# Reading a minibinder's interface with an HPF/RaiA protein

A lone histidine sits among the lysines, acids and hydrophobic residues of this binding site, which is built mostly from β-strands. The target is an HPF/RaiA family ribosome-associated protein from candidate phyla bacteria. Every structure and binding effect described here is computed rather than measured.

Target sequence: MREKVKVVPQFSKSVTVQDKKLVKKIVEINLKGKMESYLKKIYARRMDAEVSLKYLITYHEESKKYDADFMLKYDGSQAIYKKEGFTILSDLVNHAFKRFKEKLSSE

Starting binder: MSLEERREILREMIQIVNAIRIFVKEHLDQGDKRVQAILQFLRNKISDLMDMLEEVEREIEEEEEEEQ

The 68-residue binder lays two helices across the site. Helix 1 runs from the target's Gln10 and Lys13 to that histidine, His60, while helix 2 covers the target's Val8, Lys54 and Leu56. Each variant mutates the running best, initially the starting binder. Mutations always refer to the binder.

## 1. R11G, L53M, E61M

What consequence do R11G, L53M and E61M have for binding?

Prediction: Binding becomes weaker.

Beforehand, the binder's Arg11 grazes target Gln10, its Leu53 rests on target Val8 and Gln10, and its Glu61 forms a salt bridge with target Lys6. The variant cannot be placed confidently. Losing the charge pair may hurt, as may putting flexible glycine in a helix.

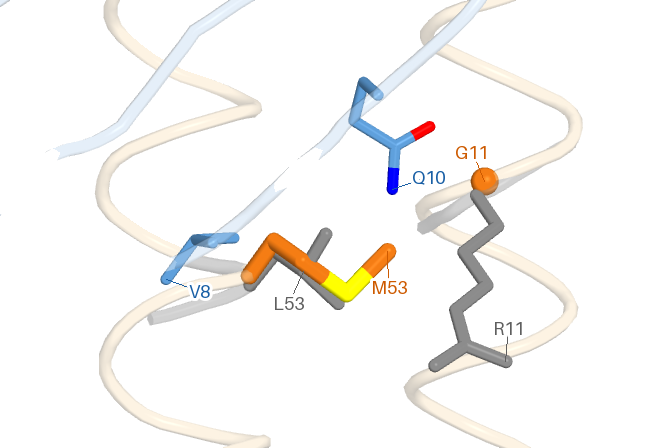
L53M and R11G near target Val8 and Gln10, with old side chains gray, new ones orange and target residues blue. These views use one predicted model apiece and draw its polar contacts as dashes; the text counts only contacts that most of the models share.

## 2. A19E

Does A19E leave affinity intact?

Prediction: No, affinity drops.

Ala19, on binder helix 1, has no steady partner, and glutamate only brushes target Lys13. On helix 2, Glu57 and Arg58 lose their salt bridges to target Lys6 and Glu50. The local contacts do not explain these distant losses.

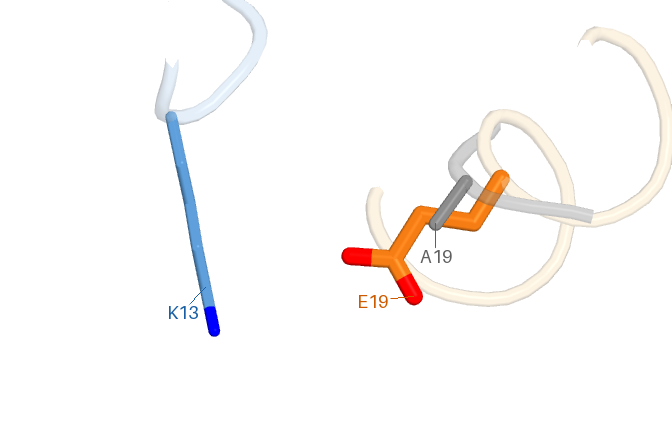
A19E beside target Lys13.

## 3. I14L, Q15L, M50F

Where does the I14L, Q15L, M50F variant land relative to the running best?

Prediction: Far below it.

Originally, binder Ile14 leans on target Gln10, binder Gln15 hydrogen-bonds to the backbone of target Phe11 and Lys13, and binder Met50 covers target Gln10, Lys54 and Tyr55. No reliable pose emerges afterward. Leucine's side chain cannot hydrogen-bond, but no single mutation can be blamed.

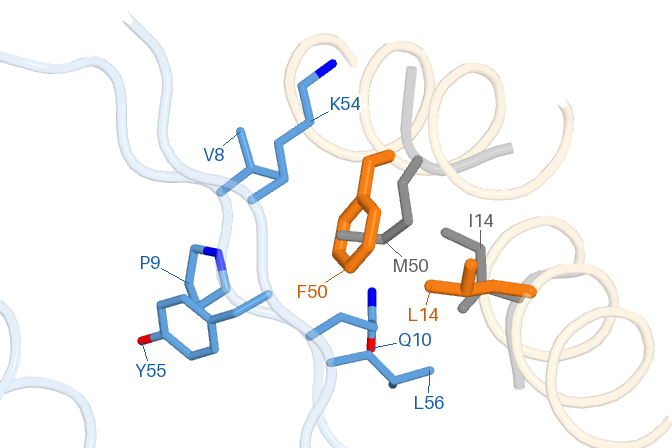
M50F and I14L with target Val8, Gln10, Lys54, Tyr55 and Leu56.

## 4. S47W, M50F, R58W

What happens to binding with S47W, M50F and R58W?

Prediction: It likely goes up.

All three lie on binder helix 2. Ser47 hardly reaches target Met71, whereas tryptophan spreads over the target's Lys54, Asp69, Phe70 and Met71. Phe50 keeps methionine's partners and adds target Val8 and Leu56. Trp58 trades a salt bridge with target Glu50 for packing against that residue and Lys6.

Broad rings plausibly suit this surface, where even lysines offer hydrocarbon stems to rest on. The credit is shared, and this variant becomes the running best.

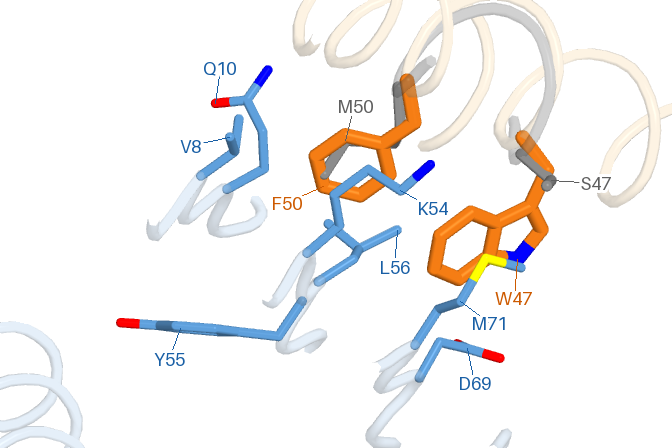
M50F and S47W with target Val8, Gln10, Lys54, Leu56, Asp69 and Met71.

## 5. R21D, I22V, E54S

Judge the R21D, I22V, E54S variant: does binding drop?

Prediction: Yes, sharply.

In the running best, Arg21 engages target Thr58 and Asp67, Ile22 sits on target Thr58 and His60, and Glu54 pairs with target Lys54 and Lys73. The variant's position is uncertain. Aspartate would face an acidic patch, and the shorter valine and serine may fall short of their partners.

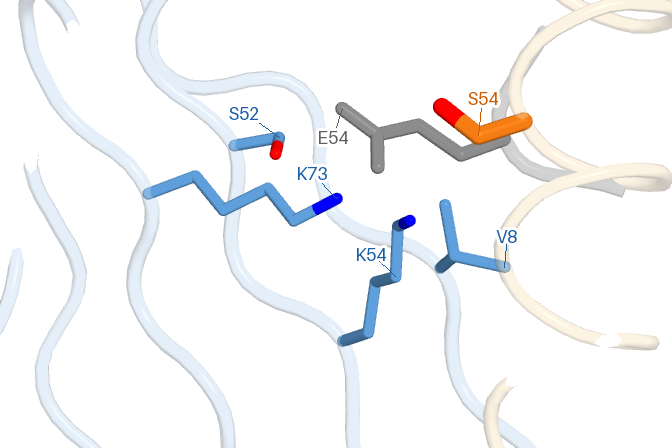
E54S near target Val8, Ser52, Lys54 and Lys73.

## 6. I22R, L53F, E54K

If you tried I22R, L53F and E54K, what would you anticipate?

Prediction: A steep decline.

No dependable arrangement is found. Lysine replaces the binder's Glu54 beside target Lys54 and Lys73, probably turning attraction into repulsion. Bulkier residues may also crowd binder position 22 against target His60, and position 53 against target Val8.

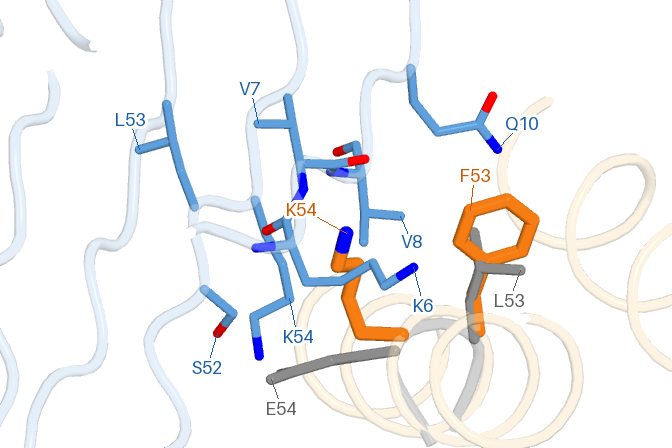
E54K and L53F, laid onto the earlier design's pose, near target Val8, Ser52 and Lys54.

## 7. E4R

What does E4R do to binding?

Prediction: Essentially nothing.

Neither glutamate nor arginine at this early position of binder helix 1 steadily touches the target, which probably explains why reversing the charge matters so little. The running best stays.

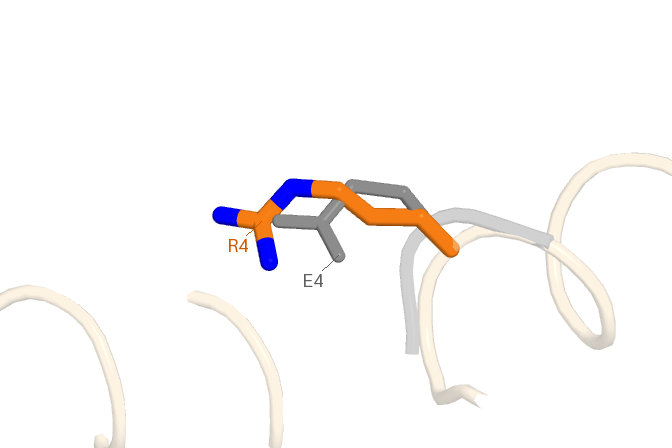
E4R, with no target residue close enough to draw.

## 8. Q30R

Is affinity preserved with Q30R?

Prediction: It actually increases, by a wide margin.

Gln30, in the binder's loop, has no lasting contact. Arginine, longer and positively charged, reaches target Glu84 and forms a salt bridge, the likely source of the gain.

Other binder contacts adjust. Arg21 gives up its hydrogen bond to target Thr58 and pairs with target Asp69, which Arg43 releases. Glu26 settles against target His60, and Asp51 regains target Lys73. Q30R is carried forward.

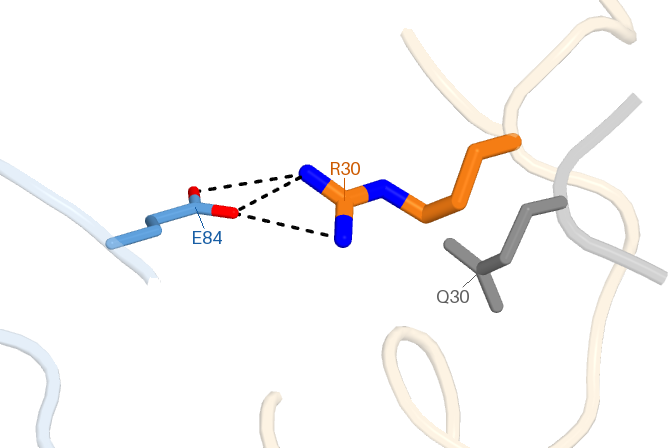
Q30R with target Glu84.

## 9. R21K

Where does R21K stand against the running best?

Prediction: Far below it.

Lysine keeps the salt bridge from binder helix 1 to target Asp69, yet the binder's Lys25 and Glu26 stop packing against target His60. Charge alone seems insufficient: arginine's reach and flat guanidinium group may help seat the helix.

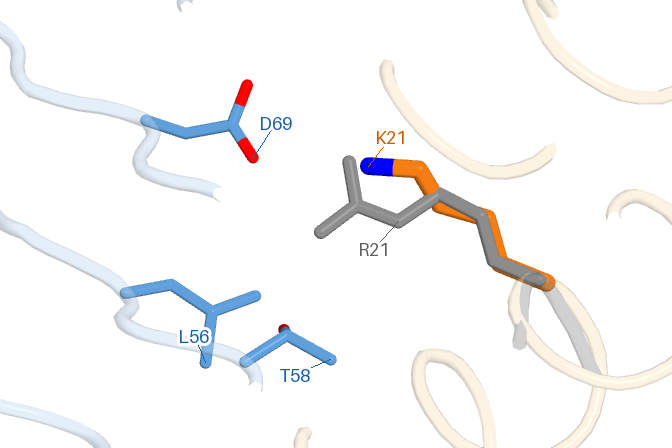
R21K near target Leu56, Thr58 and Asp69.

## 10. Q15N

How does binding respond to Q15N?

Prediction: It likely stays put.

Gln15, on binder helix 1, hydrogen-bonds to the backbone of target Phe11. The shorter asparagine bonds to target Gln10 instead, apparently a fair exchange, although binder Asp51 lets go of target Lys73. The running best keeps glutamine.

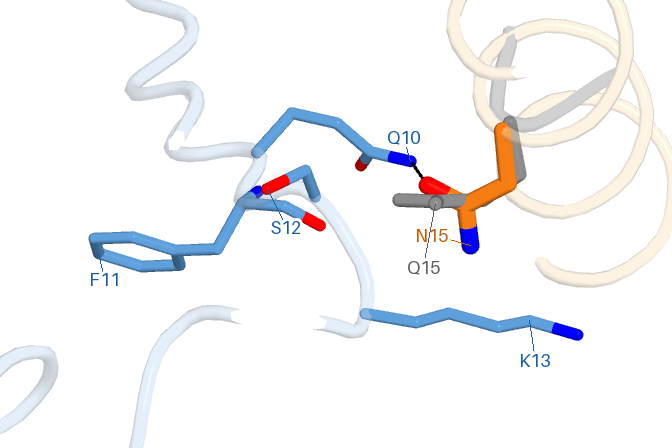
Q15N beside target Gln10, Phe11, Ser12 and Lys13.

## 11. I14S, E26Y, W47K

Consider I14S, E26Y and W47K: does binding fall?

Prediction: Yes, a long way.

The mutations replace binder residues that pack on target Gln10, hydrogen-bond to target His60, and cover the patch around target Met71, respectively. No convincing complex results. Exchanging tryptophan's broad ring for a positive charge beside target Lys54 is one plausible cause.

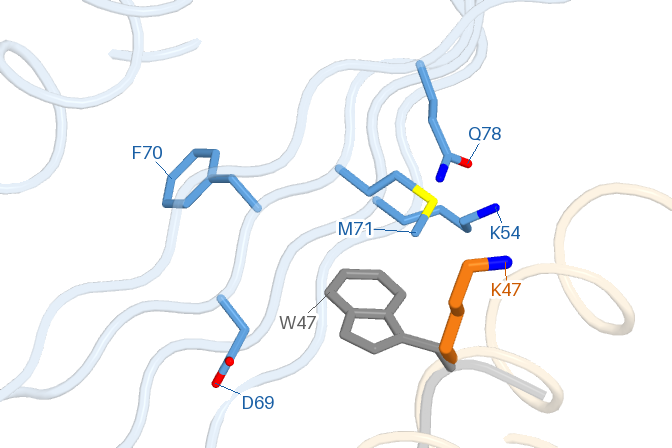
W47K, laid onto the earlier design's pose, near target Lys54, Asp69, Phe70 and Met71.

## 12. A19E, R43E, M52E

What would you expect from A19E, R43E and M52E?

Prediction: An improvement.

Arg43, on binder helix 2, lies against the like-charged target Lys82. Glutamate keeps that packing and adds a salt bridge. Binder Glu19 now pairs with target Lys13, where alanine had no partner, while binder position 52 has no steady contact before or after. The binder's Lys25 and Trp47 lose their packing on target His60 and Lys54, respectively.

Relieving the repulsion is an appealing explanation, especially since A19E alone fared worse in the starting binder, but R43E is not isolated. All three enter the running best.

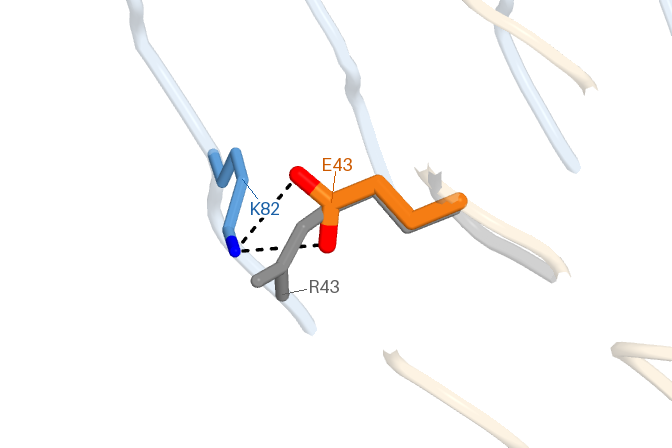
R43E with target Lys82.

## 13. E19I, F50L, E57R

What effect do E19I, F50L and E57R have on binding?

Prediction: Binding becomes much weaker.

The variant finds no trustworthy pose. Isoleucine cannot keep binder Glu19's salt bridge to target Lys13, leucine offers less surface than binder Phe50, and arginine puts a positive charge where binder Glu57 touches target Lys6. Any of these could contribute.

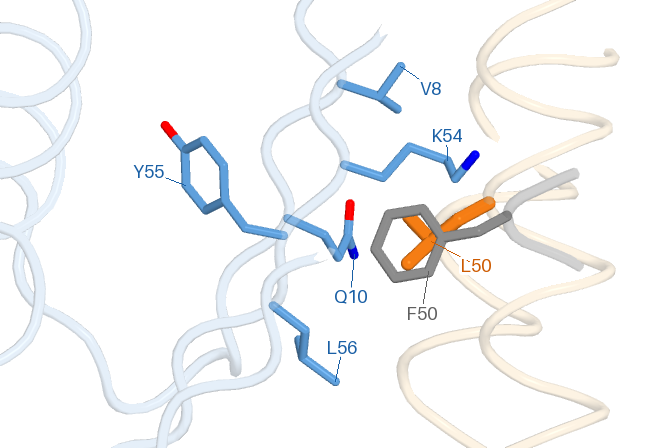
F50L with target Val8, Gln10, Lys54, Tyr55 and Leu56.

## 14. D51Q

Does D51Q leave affinity intact?

Prediction: Yes, roughly.

Asp51, on binder helix 2, forms salt bridges with target Lys54 and Lys73. Neutral glutamine hydrogen-bonds to that Lys54 instead, suggesting that a polar partner suffices here. Aspartate is retained.

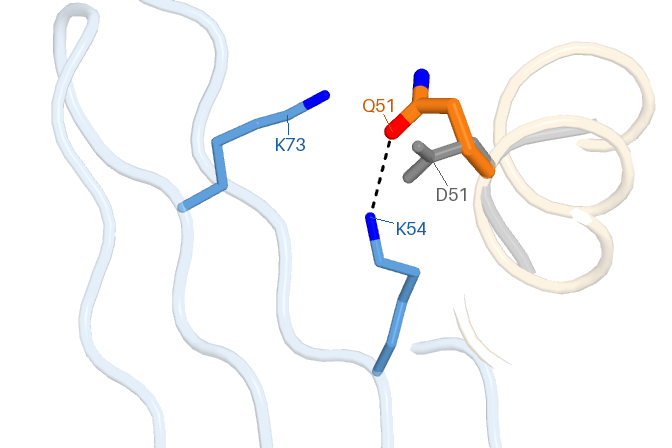
D51Q near target Lys54 and Lys73.

## 15. F50V

Where does F50V land relative to the running best?

Prediction: Far below it.

The binder's Phe50 spans target Val8, Gln10, Lys54, Tyr55 and Leu56, whereas valine reaches only Lys54. The binder's Arg11, Glu54 and Trp58 also lose some packing. This lone mutation suggests that the position needs size as well as hydrophobicity.

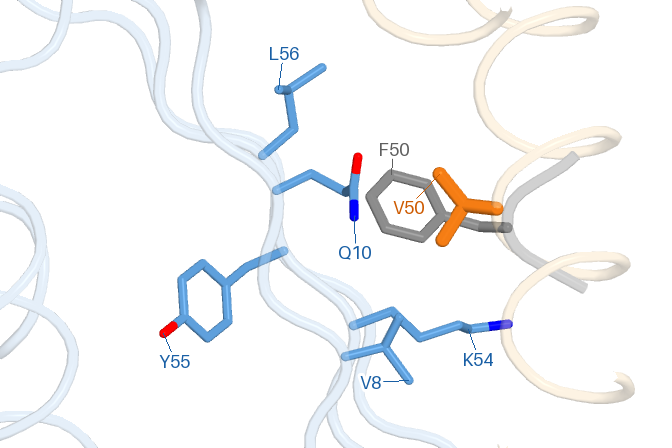
F50V with target Val8, Gln10, Lys54, Tyr55 and Leu56.

## 16. Q15E, K25H, W47A

What happens to binding with Q15E, K25H and W47A?

Prediction: It likely goes far down.

Binder Gln15 rests on target Ser12 and Lys13, while glutamate only skims Gln10 and Lys13. Binder His25 touches target His60 but forfeits lysine's salt bridges to target Asp67 and Glu84. Binder Ala47 scarcely meets target Met71, uncovering tryptophan's patch. These losses probably add up.

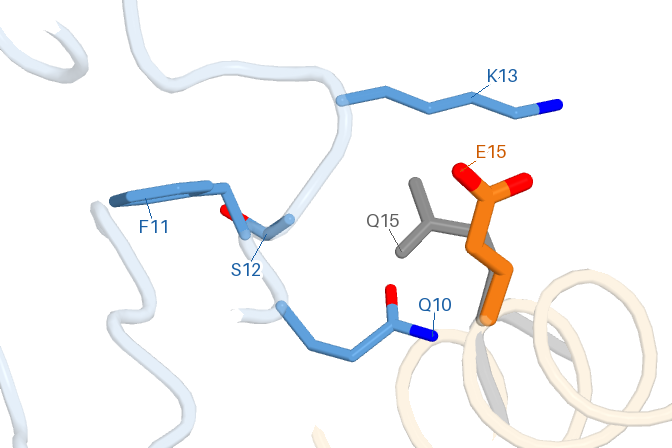
Q15E beside target Gln10, Phe11, Ser12 and Lys13.

## 17. R21L, I22M, K25Y

Judge R21L, I22M and K25Y: does binding drop?

Prediction: Yes, heavily.

Binder helix 1 loses the positive charges that pair with target Asp67, Asp69 and Glu84, along with the isoleucine resting on target Thr58 and His60. The resulting placement is doubtful. Uncharged side chains probably serve this acidic patch poorly.

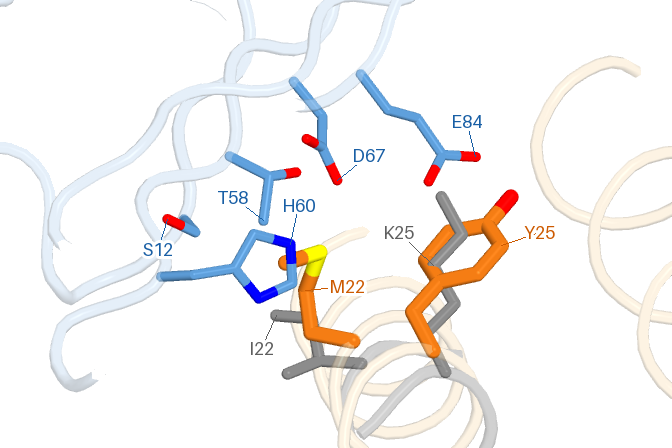
I22M and K25Y, laid onto the earlier design's pose, near target Thr58, His60, Asp67 and Glu84.

## 18. N18S, R21Q, E26Q

If you tried N18S, R21Q and E26Q, what would you anticipate?

Prediction: A large decline.

In the running best, Asn18 packs on target Leu56 and hydrogen-bonds to target Thr58, Arg21 pairs with target Asp69, and Glu26 bonds to target His60. The replacements remain polar, yet the pose is unresolved. Losing arginine is a reasonable suspect, given R21K, though the others may contribute.

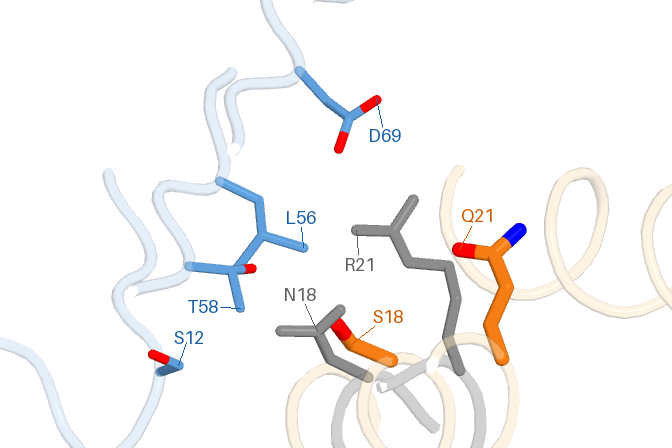
N18S and R21Q near target Ser12, Leu56, Thr58 and Asp69.

## What this target wants

The overall best is variant 12, carrying A19E, Q30R, R43E, S47W, M50F, M52E and R58W. Its modelled interface is confident, and it is predicted to bind far better than the starting binder.

Final binder: MSLEERREILREMIQIVNEIRIFVKEHLDRGDKRVQAILQFLENKIWDLFDELEEVEWEIEEEEEEEQ

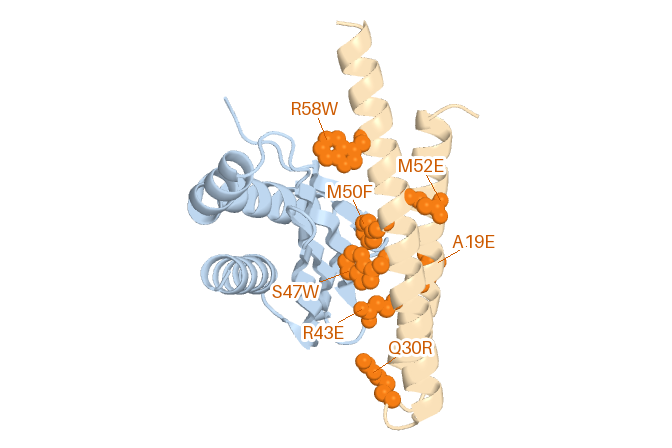
The final complex, with the target pale blue, the binder pale orange and side chains that differ from the start as orange spheres.

The predictions favor large aromatics on binder helix 2. Phe50, over the target's Val8, Lys54 and Leu56, has the clearest support, while Trp47 and Trp58 are supported only in combinations.

They also favor matching charges locally. The binder's Arg21, Lys25 and Arg30 meet the target's Asp67, Asp69 and Glu84, with single mutations supporting arginine at both 21 and 30. The binder's Glu19, Glu43, Glu54 and Glu61 face target lysines, although their individual worth is less certain and A19E alone was unfavorable. Binder Asn18, Ile22 and Glu26 complete the contact along target Thr58 and His60.

Binder positions 4, 15 and 51 tolerate the single substitutions tried. The predictions argue against shrinking the binder's Phe50 or replacing its Arg21, even with lysine, and more tentatively against removing its Trp47 or aiming positive charges at the target's lysines.